The target is ATP synthase subunit delta from Legionellales.

Target sequence: MSQYLTMARPYAKALMGQAEQAQTTREWLLVLSTLKQAVQVQAMRSILDSPHYQDHQRESILLDVVAALPDLSDSFLKTVKDFVKVLSCNQRLAILPEIFQLYQSQLEKREGVVTAQVRSARALVDKEVASVKQYLNSTLSAQAQLELSVDASLIGGIVIQVGSWVLDGSVSNRLARLSESLRG

Starting nanobody (VHH), numbered sequentially along the chain: QVQLQESGGGLVQPGGSLRLSCAASGDTGLIILFGWYRQAPGHQRELVAVKLNLSILHYTESVKGRFTISRDNARKMVYLQMNSLKPEDTAVYYCNADVISVRNYIVDAHEYWGQGTQVTVSS

All structures and outcomes described here come from a predictive model, and none has been tested experimentally.

## Round 1: V107I

The substitution V107I enlarges a CDR3 valine that rests against Ser33 in a target helix. The variant is far less likely to bind, by the model, and the starting design remains the running best. No reliable pose emerges, which suggests that there is little room for an extra methylene beside this helix.

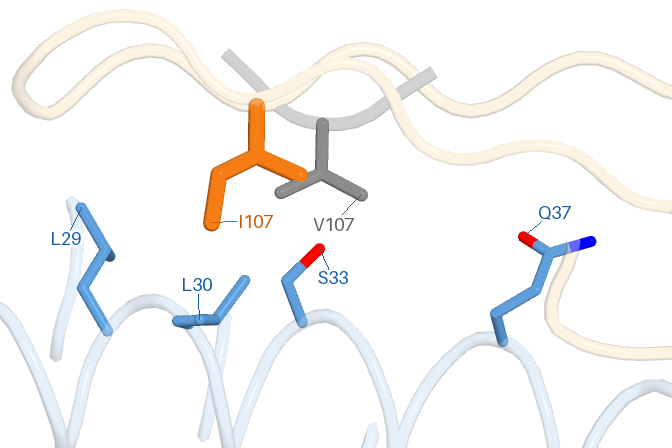
V107I near target Leu29, Leu30, Ser33 and Gln37, with the old side chain gray, the new one orange and the target's residues blue. Throughout, dashed lines are the polar contacts of just the one model drawn; the text counts only contacts that most of the models share.

## Round 2: I56V

I56V shortens a CDR2 isoleucine that has no consistent contact with the target. The change is predicted to be neutral and is not kept. Valine makes no stable contact either, which probably explains the tolerance, although binder Tyr105 loses its hydrogen bond to target Arg26.

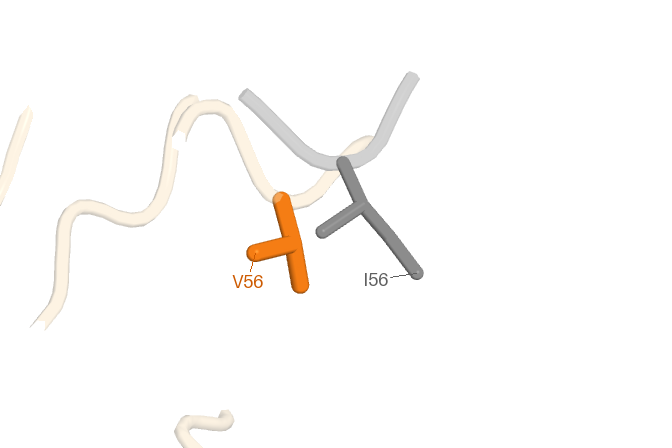
I56V, with no target residue close enough to be drawn.

## Round 3: I106L

In CDR3, Ile106 lies against target Gln145, and I106L moves its branch point one carbon outward. Predicted affinity is higher, and the variant becomes the running best. Leucine packs against target Leu29 and Phe100, plausibly better partners for an aliphatic side chain than a polar glutamine. Binder Tyr105 trades its hydrogen bond to target Arg26 for packing and a main-chain hydrogen bond with target Leu30, while binder Val107 gains contact with target Thr34.

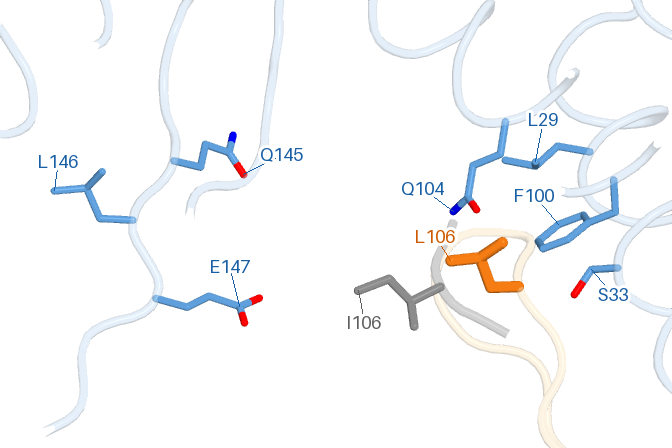
I106L with target residues including Leu29, Phe100, Gln104 and Gln145.

## Round 4: I32F

I32F puts an aromatic ring in CDR1, where Ile32 only grazes target Val65. The model finds the variant about as likely to bind as the running best, so isoleucine stays. Phenylalanine reaches target Ala38, Val41 and Val65, and the contacts do not explain why this broader hydrophobic packing brings no benefit.

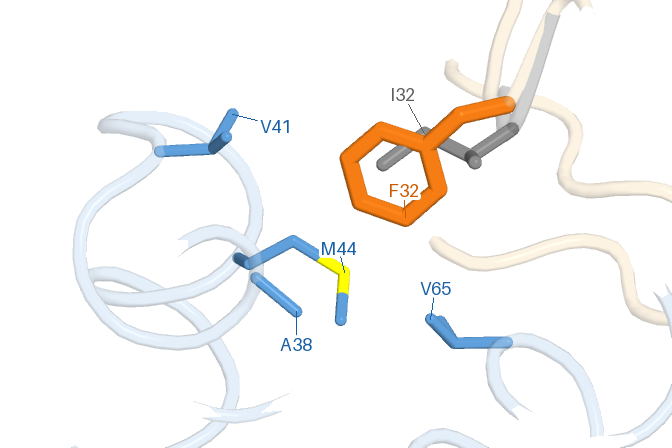
I32F with target Ala38, Val41, Met44 and Val65.

## Round 5: N53M

Asn53 in CDR2 makes a backbone hydrogen bond to target Asp64 and leans on target Ala68. Replacing it through N53M gives a large predicted loss, and the substitution is discarded. The model cannot place this variant with confidence. In the present sequence context, a longer nonpolar side chain may disturb the way CDR2 sits against Asp64.

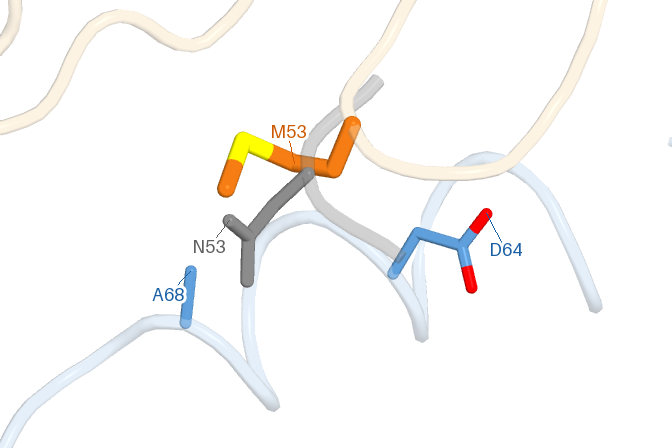
N53M with target Asp64 and Ala68.

## Round 6: L30Y/L106F

L30Y/L106F makes two binder leucines aromatic: Leu30 in CDR1, which touches target Leu69, and Leu106, which touches target Leu29 and Phe100. The pair is predicted to be deleterious and is not retained. Tyr30 meets target Pro70 instead, and Phe106 lies against target Gln145. Binder Tyr105 loses its hold on target Leu30, and binder Val107 its backbone hydrogen bond to target Ser33. The rings may fit the leucine sites poorly, but their effects cannot be separated.

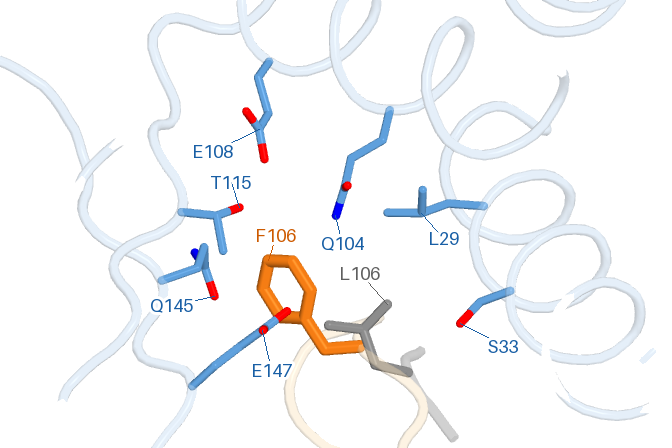
L106F with target residues including Leu29, Ser33, Gln104 and Gln145.

## Round 7: Y105H

Tyr105 in CDR3 packs against target Arg26, Leu29 and Leu30, and shares a main-chain hydrogen bond with the last of these. With Y105H, predicted affinity is much lower, so tyrosine stays. Histidine keeps only the Arg26 contact. Binder Leu106 also leaves target Leu29 and Phe100, and binder Val107 loses its hydrogen bond to target Ser33. The larger, less polar tyrosine ring appears to seat this whole stretch of the loop.

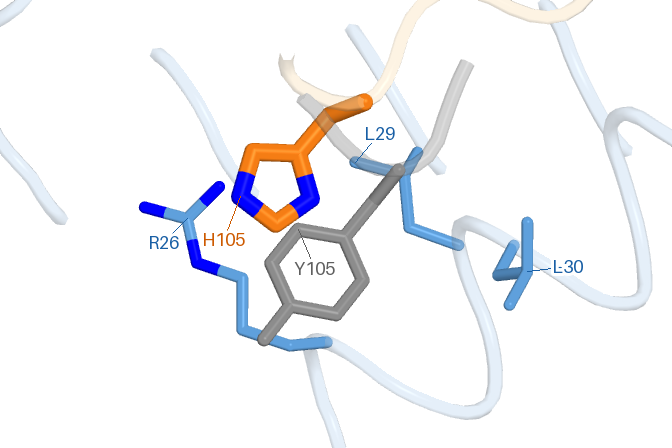
Y105H with target Arg26, Leu29 and Leu30.

## Round 8: L52G/L106V

L52G/L106V trims two leucines, Leu52 in CDR2 from target Ile61 and Asp64, and Leu106 from target Leu29 and Phe100. The result is a predicted loss, leaving the running best unchanged. Neither new residue holds a contact, and the binder shifts. Binder Ser55 swaps its backbone hydrogen bond to target Asp64 for a hydrogen bond to target Ser60, and CDR3 loses its backbone bonds to target Leu30 and Ser33. Reduced hydrophobic packing is a likely cause, though either substitution could be responsible.

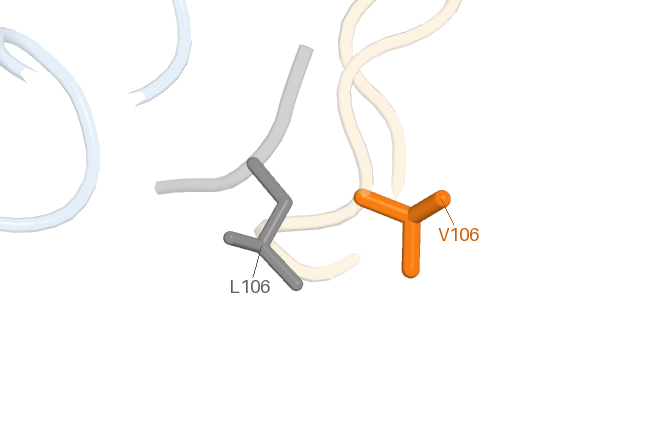
L106V, with the old binder laid onto the new pose and no target residue close enough to be drawn.

## Round 9: V107A

Binder Val107 now packs against target Ser33, Thr34 and Gln37, with backbone hydrogen bonds to Ser33 and Gln37. V107A is predicted to be beneficial and joins I106L in the running best. Alanine gives up the packing on Gln37 but keeps both hydrogen bonds, and binder Ala109 adds a backbone bond to that glutamine. Taken with round 1, this suggests that a small side chain lets the CDR3 backbone settle against the helix.

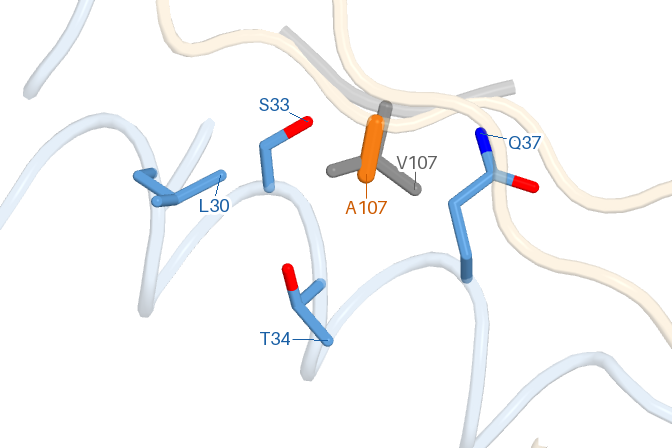
V107A with target Leu30, Ser33, Thr34 and Gln37.

## Round 10: L30I/N53M

L30I/N53M alters binder Leu30, which touches target Ala68 and Leu69, and binder Asn53, whose backbone bonds to target Asp64. By the model this variant is more likely to bind, and both substitutions are carried forward. In a shifted pose, Ile30 adds target Val65 to its contacts, and Met53 packs against target Asp64 and Val65. Binder Ile32 and Ile100 both gain target Ala38, while binder Leu52 and Leu54 lose their hold on Asp64.

The new pose seems to exchange hydrogen bonding for hydrophobic packing. N53M gave a large predicted loss in round 5, so its effect appears to depend on context, perhaps on Ile30, Ala107 or both. Neither member of the pair can take the credit alone.

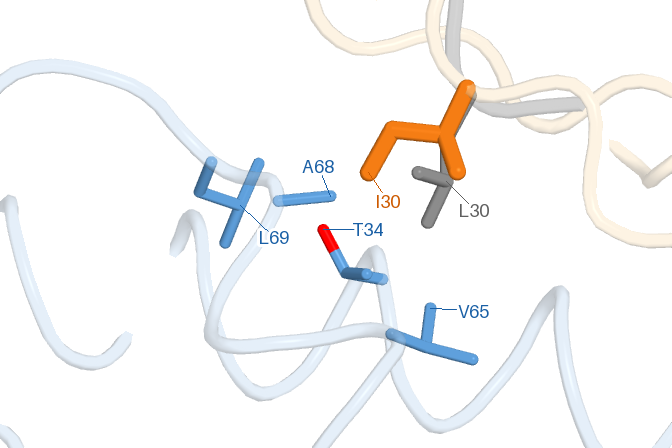
L30I with target Thr34, Val65, Ala68 and Leu69, the old binder laid onto the new pose.

## Round 11: R103N

R103N removes a positive charge from CDR3, at an arginine with no lasting target contact. There is no appreciable predicted change, and Arg103 is retained. Asparagine also stays out of the interface. Target Lys36 loses a salt bridge with binder Asp108 but gains a backbone hydrogen bond from binder Tyr105, and the two changes may offset each other.

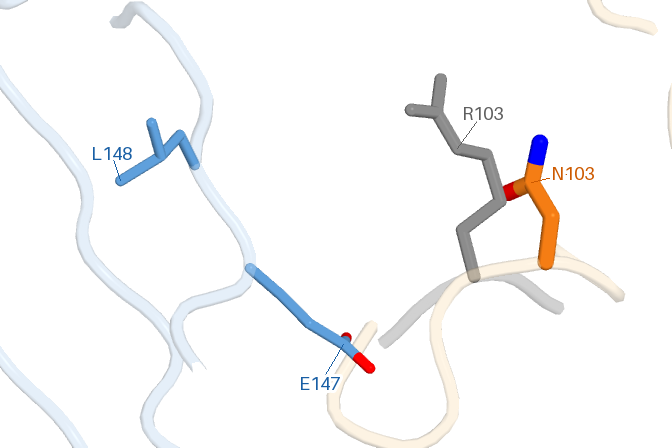
R103N with target Glu147 and Leu148.

## Round 12: Y105G

Y105G removes the side chain of binder Tyr105, which now packs against target Leu29 and bonds through its backbone to target Ser33. Predicted affinity falls, and the substitution is dropped. Glycine merely brushes target Leu29 and Leu30, and the pose shifts. CDR2 rearranges its contacts, while binder Ile30 loses target Val65 and binder Ile32 loses target Ala38. As in round 7, the tyrosine seems to position residues beyond itself.

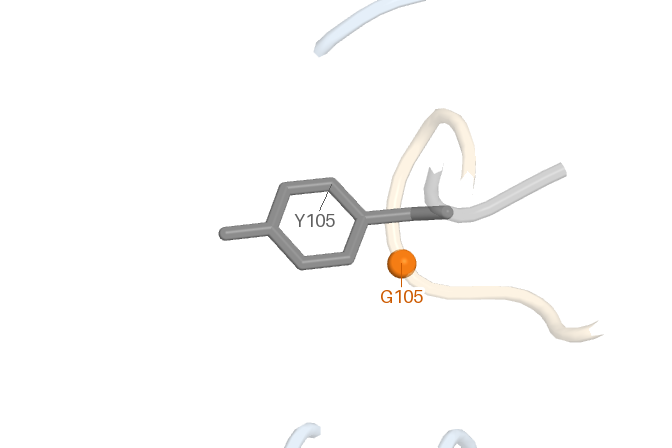
Y105G, with the old binder laid onto the new pose and no target residue close enough to be drawn.

## Round 13: L54K/H58I

L54K/H58I changes two CDR2 residues: Leu54, in marginal contact with target Asp64, and His58, which has no regular partner. The pair is predicted to be neutral and is not adopted. Lys54 packs against Asp64 and bonds to it through the backbone, but no salt bridge appears despite the opposite charges. Ile58 only skims target Tyr53. The loss of packing between binder Leu57 and target Ile47 may cancel what is gained.

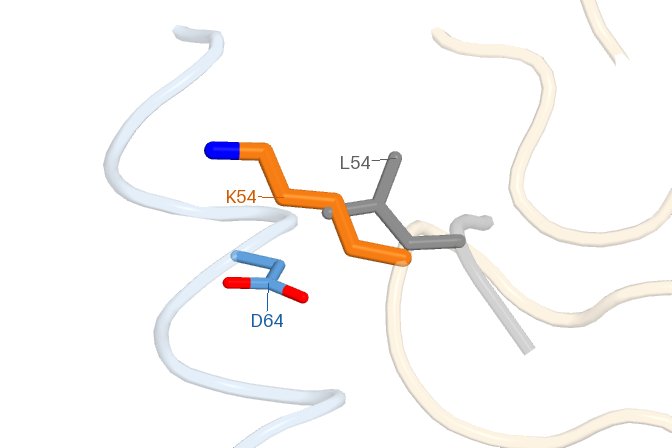
L54K with target Asp64.

## Round 14: I32F

I32F is now made in a background where binder Ile32 packs against target Ala38 and Val65. Predicted affinity is again about the same, and isoleucine stays. The ring keeps those contacts and extends to target Val41, Met44 and Ile61. This hydrophobic patch appears to accept either side chain without rewarding the extra bulk.

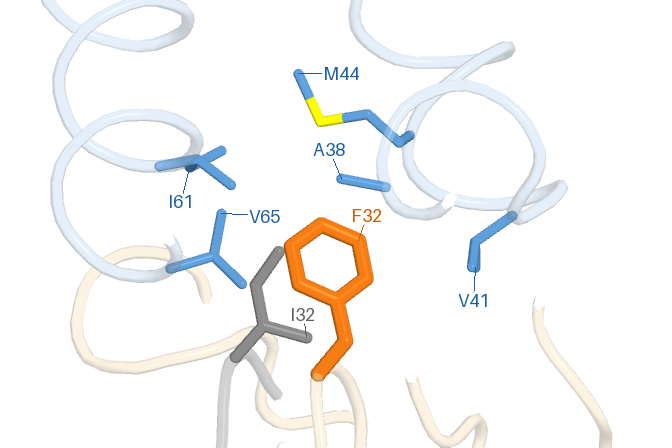
I32F with target Ala38, Val41, Met44, Ile61 and Val65.

## Round 15: I30T

I30T puts a smaller, polar residue in place of binder Ile30, which touches target Val65, Ala68 and Leu69. The variant is less likely to bind, by the model, and is set aside. Threonine keeps only Ala68. As the pose shifts, binder Met53 leaves target Asp64 and Val65, and binder Ile32 leaves target Ala38. Binder Leu54 and Ser55 form backbone hydrogen bonds to Asp64, but these apparently cannot replace the lost nonpolar packing.

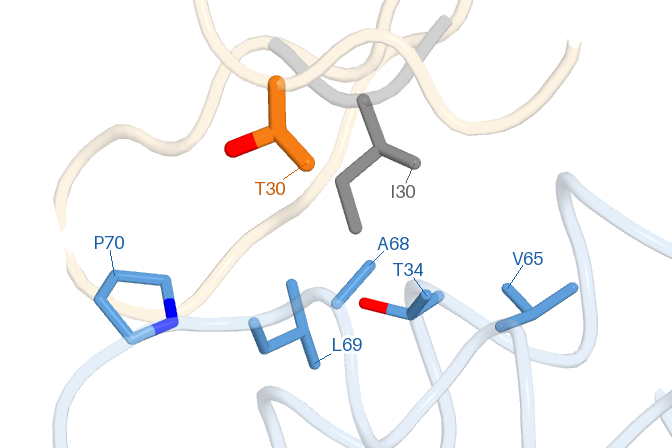
I30T with target Thr34, Val65, Ala68, Leu69 and Pro70, the old binder laid onto the new pose.

## What the predictions favor

The best design overall is that of round 10, carrying L30I/N53M/I106L/V107A. It shows a large predicted gain over the start, and its interface is modelled with confidence.

Final sequence: QVQLQESGGGLVQPGGSLRLSCAASGDTGIIILFGWYRQAPGHQRELVAVKLMLSILHYTESVKGRFTISRDNARKMVYLQMNSLKPEDTAVYYCNADVISVRNYLADAHEYWGQGTQVTVSS

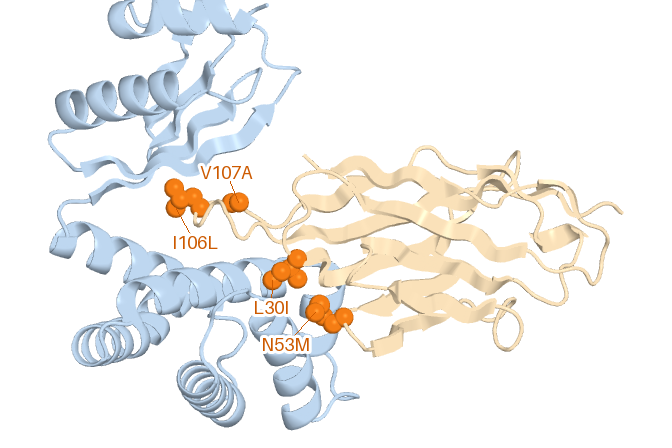
The final complex, with the target pale blue, the binder pale orange and the side chains that differ from the start as orange spheres.

Against target Val65, Ala68 and Leu69, the predictions favor a medium-sized aliphatic residue at binder position 30. Methionine at 53 lies beside it on target Asp64 and Val65, but is favored only in combination. Binder Ile32, Leu52 and Leu57 extend the nonpolar surface over target Ala38, Met44, Ile47 and Ile61.

In CDR3, the model prefers tyrosine at 105 against target Leu29, leucine at 106, which finally rests on target Gln104, and a small residue at 107. Binder Ile100 covers target Thr34, Gln37 and Ala38. The loop's backbone bonds to target Ser33, Lys36, Gln37 and Gln40, and binder Asp108 forms a salt bridge with Lys36.

The predictions argue against added bulk at 107, histidine or glycine at 105, and threonine at 30. Aromatics at 30 and 106, and shorter side chains at 52 and 106, are disfavored as pairs but were not tested singly. The substitutions tried at 32, 54, 56, 58 and 103 bring no predicted gain, even where they add contacts.